# Mutating a nanobody against HisIE

The target is the histidine biosynthesis bifunctional protein HisIE from Candidatus Curtissbacteria.

Target sequence: MTERRILLSCADLNFTKFRQLSEDIIPANIFDSQTGHHLIQAFMNKDAVDLTLKTKEVYFWSRKEKSLWRKGETSGNKLIVNRIEVDCDRDSINIYVTATGPACHLGTISCFDVSSQG

Starting nanobody, numbered sequentially along the chain: QVQLQESGGGTVQPGGSLKLSCSAAPENIFDFKLVGWFRQAPGQEREFVAGIIWLIDSTYYADSVKGRFTISRDNAMNAVYLQMNSVKAEDTAVYYCAAKEPYRSHRRAERYKYWGQGTQVTVSS

Modelled complex:
């Protein structure tokens, strides 16, 4: 029987994988807790993980903007954290959420969904 | 009704130091989730200088000031400070304290709801 490692503190993560690119970040994959569907992939630095743990709302780090950001800013949709799972090397995470609306700016449930109507 | 107030501006020689202060009334400045310092030189847009989020004890700096400026807080004095060291001529500007509720987009002036009146810093030899 295998178990899932639950993230309790940002200190449990290794942010050094991309340090040669001057980035202390990790990939984060966001899943709907009820359906298991993948919603979005983005990157988090230590501050984004710490803030996400403390607020239970998902925050990401933008390398381009050098700022924290939250998905659904304009729409008001939020990604409410139910749990965060850590990979074996502690340098990637899966975040299981309840989404308060469509997670993608195109109005779809997932950023990987493409509307057939365009 | 929130009012932010900056103080500590003035004239300083290149290489010198200056400390700016920001407070809020009637609220405590620490009631806001994100506090930042911006500056505006004549003929230019307001630009981000430094920001602080106390919930995660994190500070952010524009590349142009990193290593020279330090943002900090003093809970007892109800104040946020900007310590300016090794100042340069290009640091001459009006410095503004600003505050907002969301934790995100700390570099974007248009995302800040509350602003002070500004304090002039002039770096001259």
């Amino acid at each position: 029987m295998t178990e899932r490692r639950i993230l309790l503190s940002c200190a449990d993560l290794n942010f050094t994988k991309f340090r040669q690119l001057s980035e202390d970040i990790i990939p984060a994959n966001i899943f709907d807790s009820q359906t298991g569907h993948h919603l979005i992939q983005a990157f988090m630095n230590k501050d984004a993980v710490d803030l996400t743990l403390k607020t239970k709302e998902v925050y990401f780090w933008s390398r381009k903007e050098k700022s924290l950001w939250r998905k659904g800013e304009t729409s008001g949709n939020k990604l409410i954290v139910n749990r965060i799972e850590v990979d074996c090397d502690r340098d990637s995470i899966n975040i299981y959420v309840t989404a308060t609306g469509p997670a993608c700016h195109l109005g779809t449930i997932s950023c990987f969904d493409v509307s057939s109507q365009g | 009704q929130v009012q932010l107030q900056e103080s500590g501006g003035g004239t300083v020689q290149p290489g010198g130091s200056l400390k700016l202060s920001c407070s809020a009334a009637p609220e405590n400045i620490f009631d806001f989730k994100l506090v930042g310092w911006f500056r505006q030189a004549p003929g230019q847009e307001r630009e981000f200088v430094a920001g602080i989020i106390w919930l995660i004890d994190s500070t952010y700096y524009a590349d142009s000031v990193k290593g020279r400026f330090t943002i900090s807080r003093d809970n007892a004095m109800n104040a946020v400070y900007l310590q300016m060291n090794s100042v340069k001529a290009e640091d001459t500007a009006v410095y503004y304290c600003a505050a907002k509720e969301p934790y995100r987009s700390h570099r974007r002036a248009e995302r800040y709801k509350y602003w002070g009146q500004g304090t002039q810093v002039t770096v001259s030899s």

All structures and binding effects described here are computed, and none is measured.

1. What happens when S58D, Y103R, S105D and R107K are made together? Predicted binding is far weaker than for the starting design, the first baseline. In that design, Ser58 in CDR2 hydrogen-bonds to target Asp47. In CDR3, Tyr103 rests against target Leu51, Thr55 and Tyr59, while Ser105 and Arg107 bond to the target backbone at Leu68 and Lys66. The mutant has no reliable pose. Asp58 may repel target Asp47, but no single mutation can be blamed.

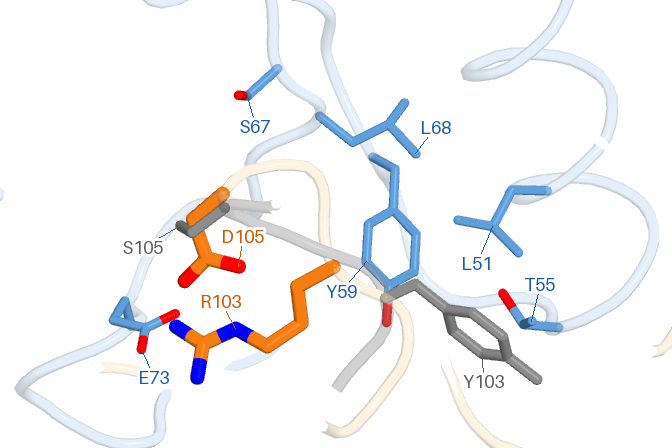
Y103R and S105D, laid onto the starting pose near target Leu51, Tyr59 and Leu68, with old side chains gray, new ones orange and target residues blue. Each close-up shows one of several predicted models, with close polar atoms joined by dashes; the description keeps to bonds found in a majority of the models.

2. How does CDR3 respond to Y103H, R104K, R108W and R111N? Predicted binding is about the same, and the baseline stays. The pose shifts, bringing His103 to target Trp69, Arg70 and Glu73, and Lys104 to the backbone of target Leu68. The three arginines' salt bridges to target Glu65 and Glu73 disappear, as do some contacts outside CDR3, while binder Glu101 pairs with target Arg70. Gains and losses seem to cancel.

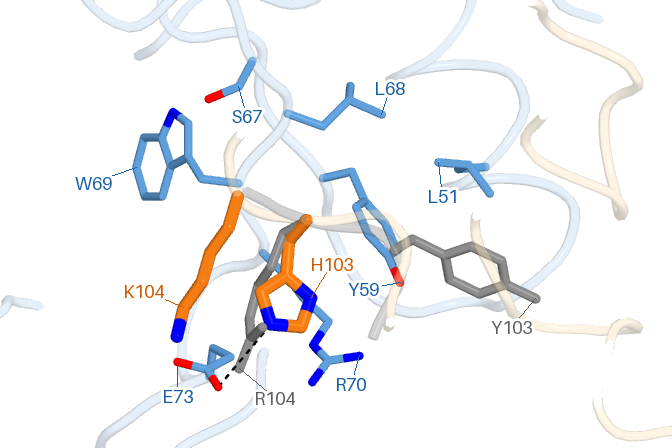
Y103H and R104K near target Leu68, Trp69, Arg70 and Glu73.

3. What does L55A do in CDR2? The calculation strongly disfavors it. Leu55 lies against Lys54 on a target helix and also makes a backbone hydrogen bond to it. Alanine keeps the same backbone atoms, yet no dependable pose emerges, suggesting that leucine's nonpolar bulk helps seat the loop.

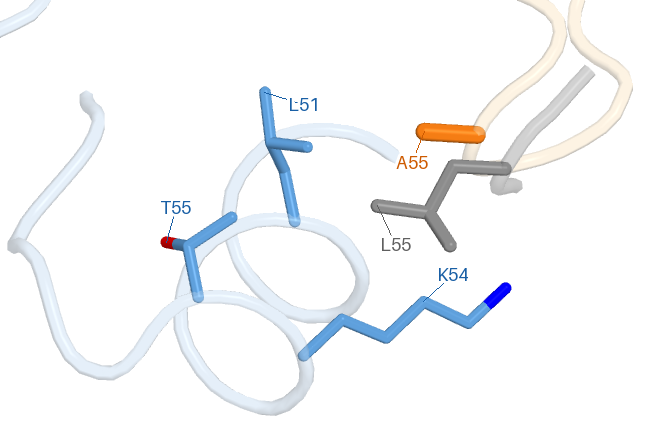
L55A beside target Leu51, Lys54 and Thr55.

4. How do I56N, Y60F, R104H and R111P fare? Predicted binding is much weaker. In the baseline's CDR2, Ile56 nestles against target Asp47, Asp50 and Leu51, and Tyr60 hydrogen-bonds to target Asp47 while touching Trp61. Arg104 and Arg111 both pair with target Glu73. The mutant gives up a nonpolar side chain, a hydroxyl and two charges at once, and cannot be placed with confidence.

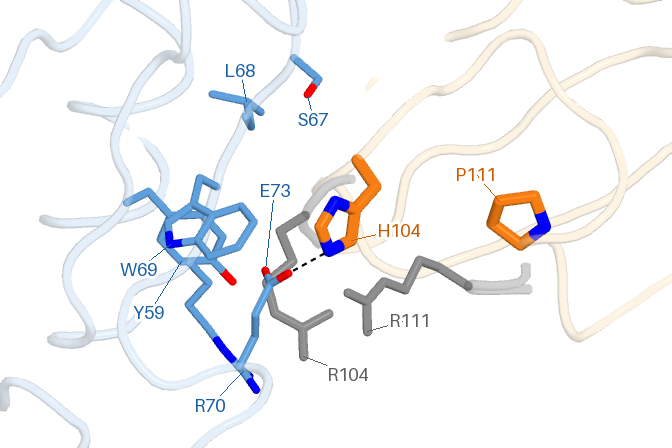
R104H and R111P near target Trp69, Arg70 and Glu73.

5. What is the effect of Y60N alone? It is heavily disfavored by the calculation. Asn60 keeps neither of tyrosine's contacts, with target Asp47 and Trp61, probably because it is too short. Farther away, binder Asp63 loses its salt bridge to target Lys66, and Ser105 its backbone bond to target Leu68.

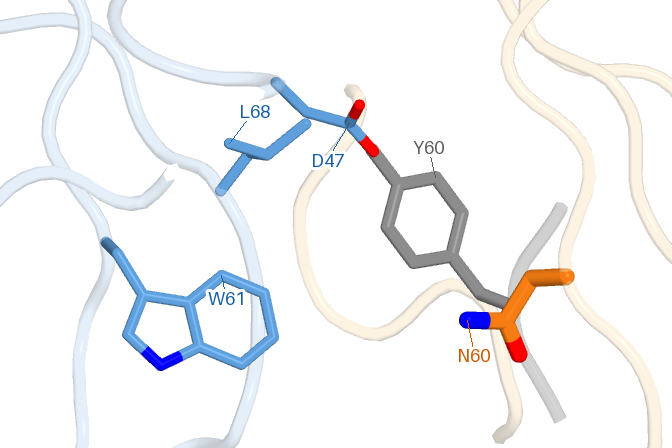
Y60N beside target Asp47 and Trp61.

6. What follows from R104F? Predicted binding is stronger, and this mutant becomes the baseline. Arg104 paired with target Glu73 but also sat near the like charge of target Arg70. Phe104 lies against target Leu68, Trp69, Arg70 and Glu73. Extra packing and relief from repulsion plausibly outweigh the lost salt bridge.

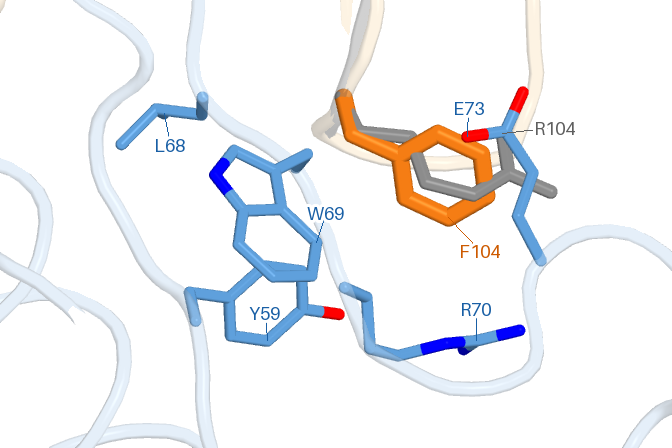
R104F among target Leu68, Trp69, Arg70 and Glu73.

7. And F104D, at the same position? The calculation favors it, so it is carried forward. Asp104 still touches target Leu68, Trp69 and Arg70, adds Tyr59, and forms a salt bridge with Arg70, despite the nearby negative charge of Glu73. Binder residues 105 and 106 also gain backbone hydrogen bonds to target Ser67. The new charge pair and a better-seated loop may both contribute.

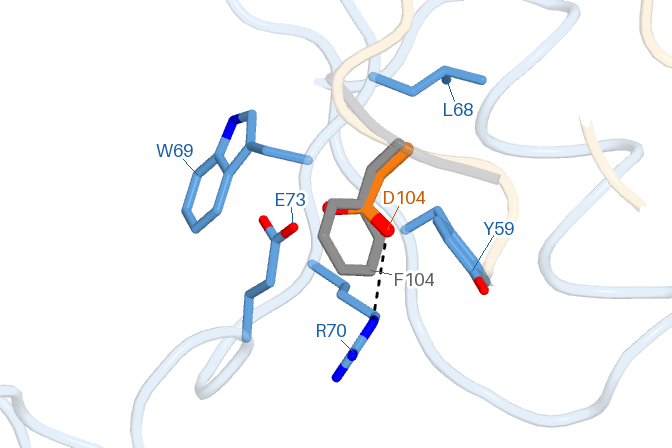
F104D among target Tyr59, Arg70 and Glu73.

8. What comes of combining P102E, D104F, S105R and H106F in CDR3? Predicted binding is stronger, and all four enter the baseline. Arg105 keeps serine's backbone bonds, packs against target Trp69, and forms salt bridges with target Glu65 and Glu73, the latter no longer paired with binder Arg111. Phe106 covers target Trp61, Ser67 and Leu68, where histidine was mainly hydrogen-bonding. Glu102 loses proline's contact with target Arg70, and Phe104 trades the salt bridge there for ring packing. The credit belongs to the set.

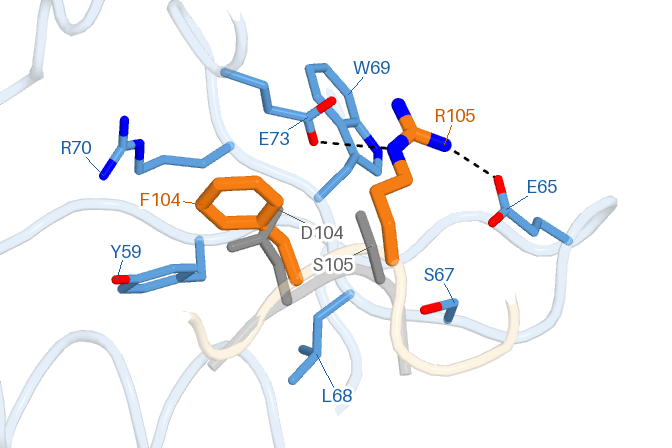
D104F and S105R near target Glu65, Trp69, Arg70 and Glu73.

9. What does one added hydroxyl, F106Y, change? Predicted binding is weaker, so Phe106 stays. Tyr106 hydrogen-bonds to the backbone of target Lys66 but leaves target Trp61 and Leu68, and binder Tyr60 also parts from Trp61. The new bond apparently does not repay the lost nonpolar contact.

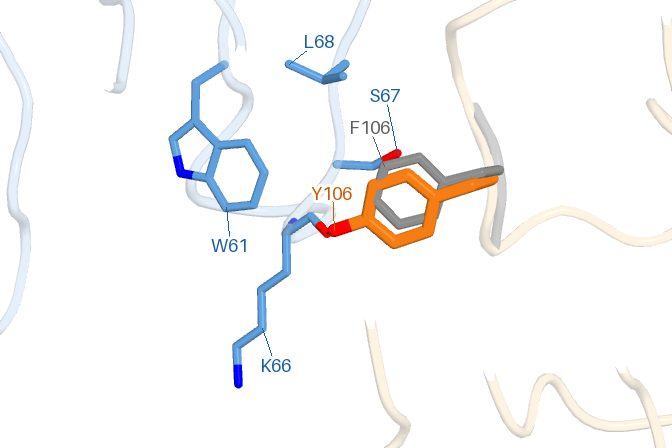
F106Y near target Trp61, Lys66, Ser67 and Leu68.

10. Where do I56F, Y60F, Y103G and F104L lead? The calculation disfavors them by a wide margin and finds no trustworthy pose. Gly103 removes the ring that met target Leu51, Thr55 and Tyr59, Phe60 cannot hydrogen-bond to target Asp47, and Phe56 may crowd the target helix. Their effects cannot be separated from one another or from that of Leu104.

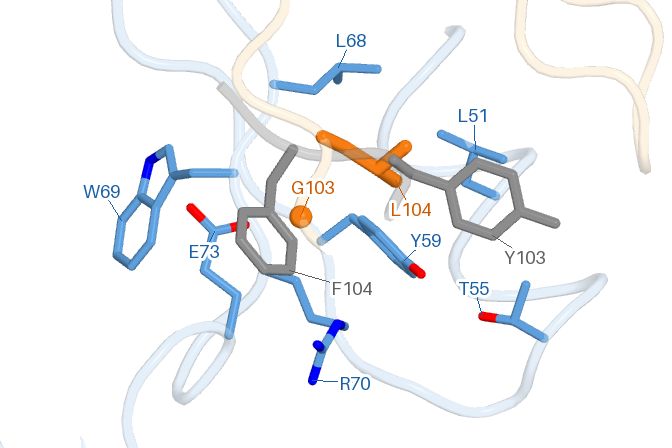
F104L and Y103G near target Leu51, Thr55, Tyr59 and Trp69.

11. How does Y60M compare with the baseline? Its predicted binding is weaker. Methionine is long and nonpolar, but makes no lasting contact with the target. Together with Y60N, this suggests that the position benefits from both a ring against target Trp61 and a donor that reaches target Asp47.

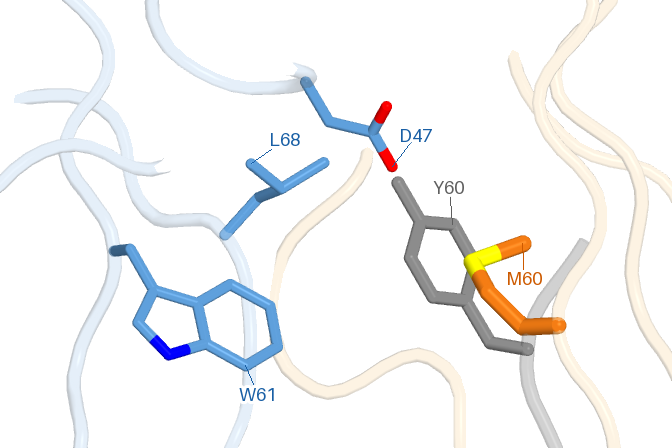
Y60M beside target Asp47 and Trp61.

12. What about Y60H, F104M, F106Y and R108N? This mutant is strongly disfavored by the calculation. His60 keeps the bond to target Asp47, and Met104 packs broadly, adding target Tyr59 and Leu68. However, neither His60 nor Tyr106 touches target Trp61, and Asn108 loses arginine's salt bridge to target Glu65. Uncovering Trp61 may be part of the cost.

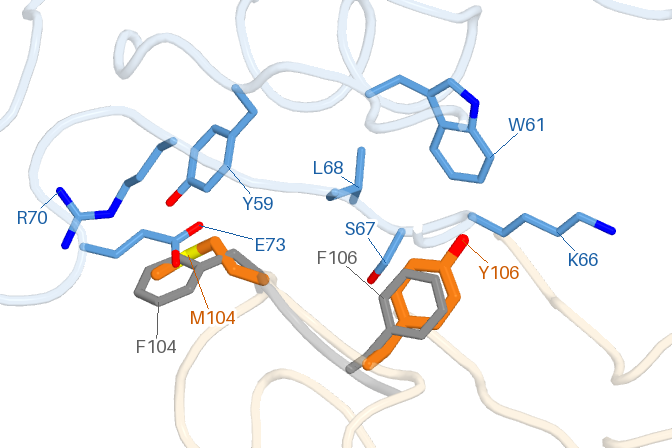
F104M and F106Y near target Tyr59, Trp61, Ser67 and Leu68.

13. What does F106S bring? Predicted binding becomes far weaker. Ser106 only grazes target Ser67, abandoning the surface that phenylalanine covered on target Trp61 and Leu68. Binder Arg111 regains its salt bridge to target Glu73, which seems a poor substitute for the ring.

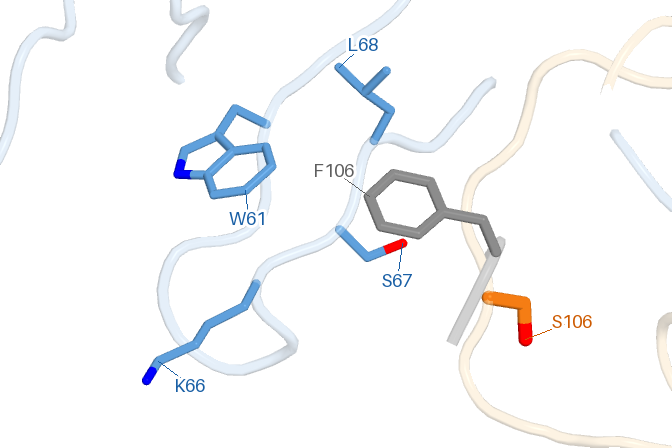
F106S near target Trp61, Ser67 and Leu68.

14. How do E101D, Y103E, R105S and R108N perform? The calculation disfavors the combination. Ser105 keeps the backbone bonds, but the salt bridges from positions 105 and 108 to target Glu65 and Glu73 go, although Arg111 picks up Glu73. Glu103 hydrogen-bonds to target Tyr59 and loses target Thr55. Position 101 has no stable contact either way. Removing positive charge near the target's glutamates is one plausible cause.

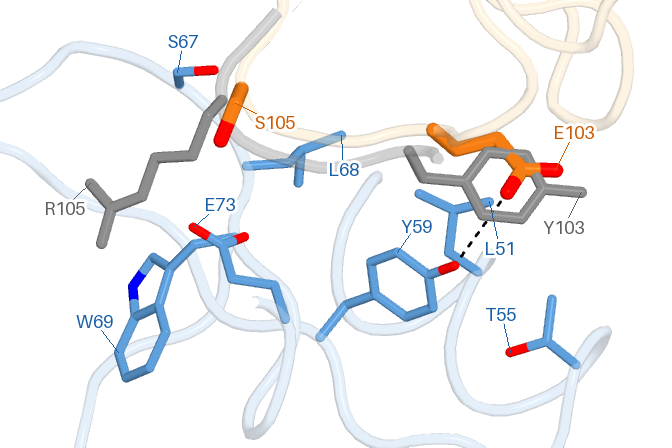
R105S and Y103E near target Thr55, Tyr59, Trp69 and Glu73.

15. What results from F104A? Predicted binding is essentially unchanged, and the baseline keeps Phe104. Ala104 still touches target Trp69 and Glu73, while binder Glu102 now hydrogen-bonds to target Tyr59 and pairs with target Arg70. This neighbor may make up for the missing ring.

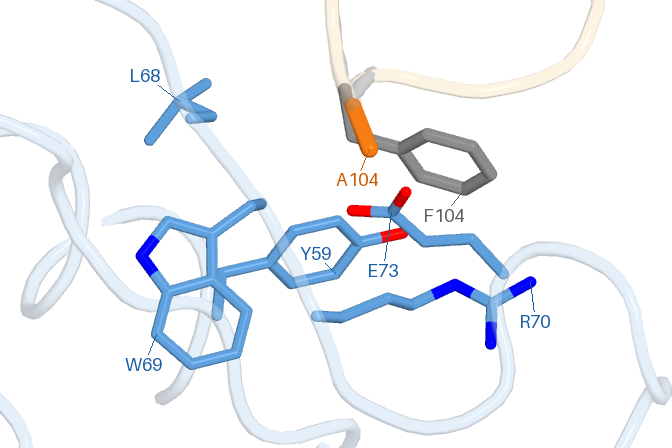
F104A near target Tyr59, Trp69, Arg70 and Glu73.

The best design is mutant 8, which carries P102E, R104F, S105R and H106F relative to the start. Its predicted binding is far stronger than the starting nanobody's, and its interface is modelled with confidence.

Final sequence: QVQLQESGGGTVQPGGSLKLSCSAAPENIFDFKLVGWFRQAPGQEREFVAGIIWLIDSTYYADSVKGRFTISRDNAMNAVYLQMNSVKAEDTAVYYCAAKEEYFRFRRAERYKYWGQGTQVTVSS

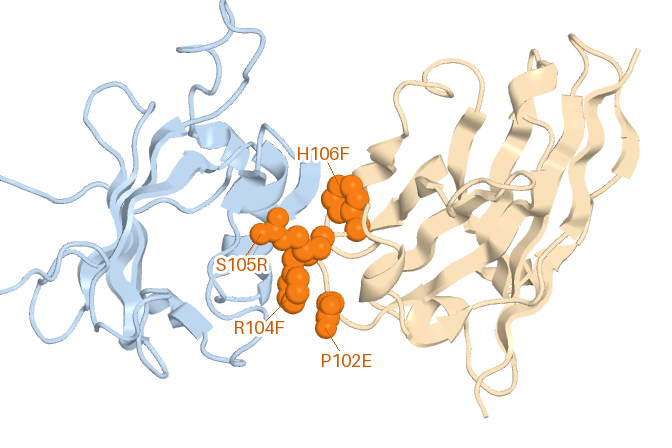
The final complex, with the target pale blue, the binder pale orange and side chains that differ from the start as orange spheres.

Against this target, the predictions favor a CDR2 with nonpolar Leu55 and Ile56 on the helix spanning target Asp47 to Lys54, and Ser58 and Tyr60 hydrogen-bonding to target Asp47. In CDR3 they favor Phe106 over target Trp61 and Leu68, and arginines at 105 and 108 facing target Glu65 and Glu73, though those arginines are tested only alongside other mutations. Tyr103 against target Leu51, Thr55 and Tyr59, and backbone bonds along target residues 65 to 68, complete the grip.

Position 104 is more permissive: phenylalanine beats arginine beside target Arg70, aspartate does better still in one setting, and alanine matches phenylalanine in another. The predictions argue against shrinking Leu55, replacing Tyr60, or exchanging Phe106 for serine or tyrosine.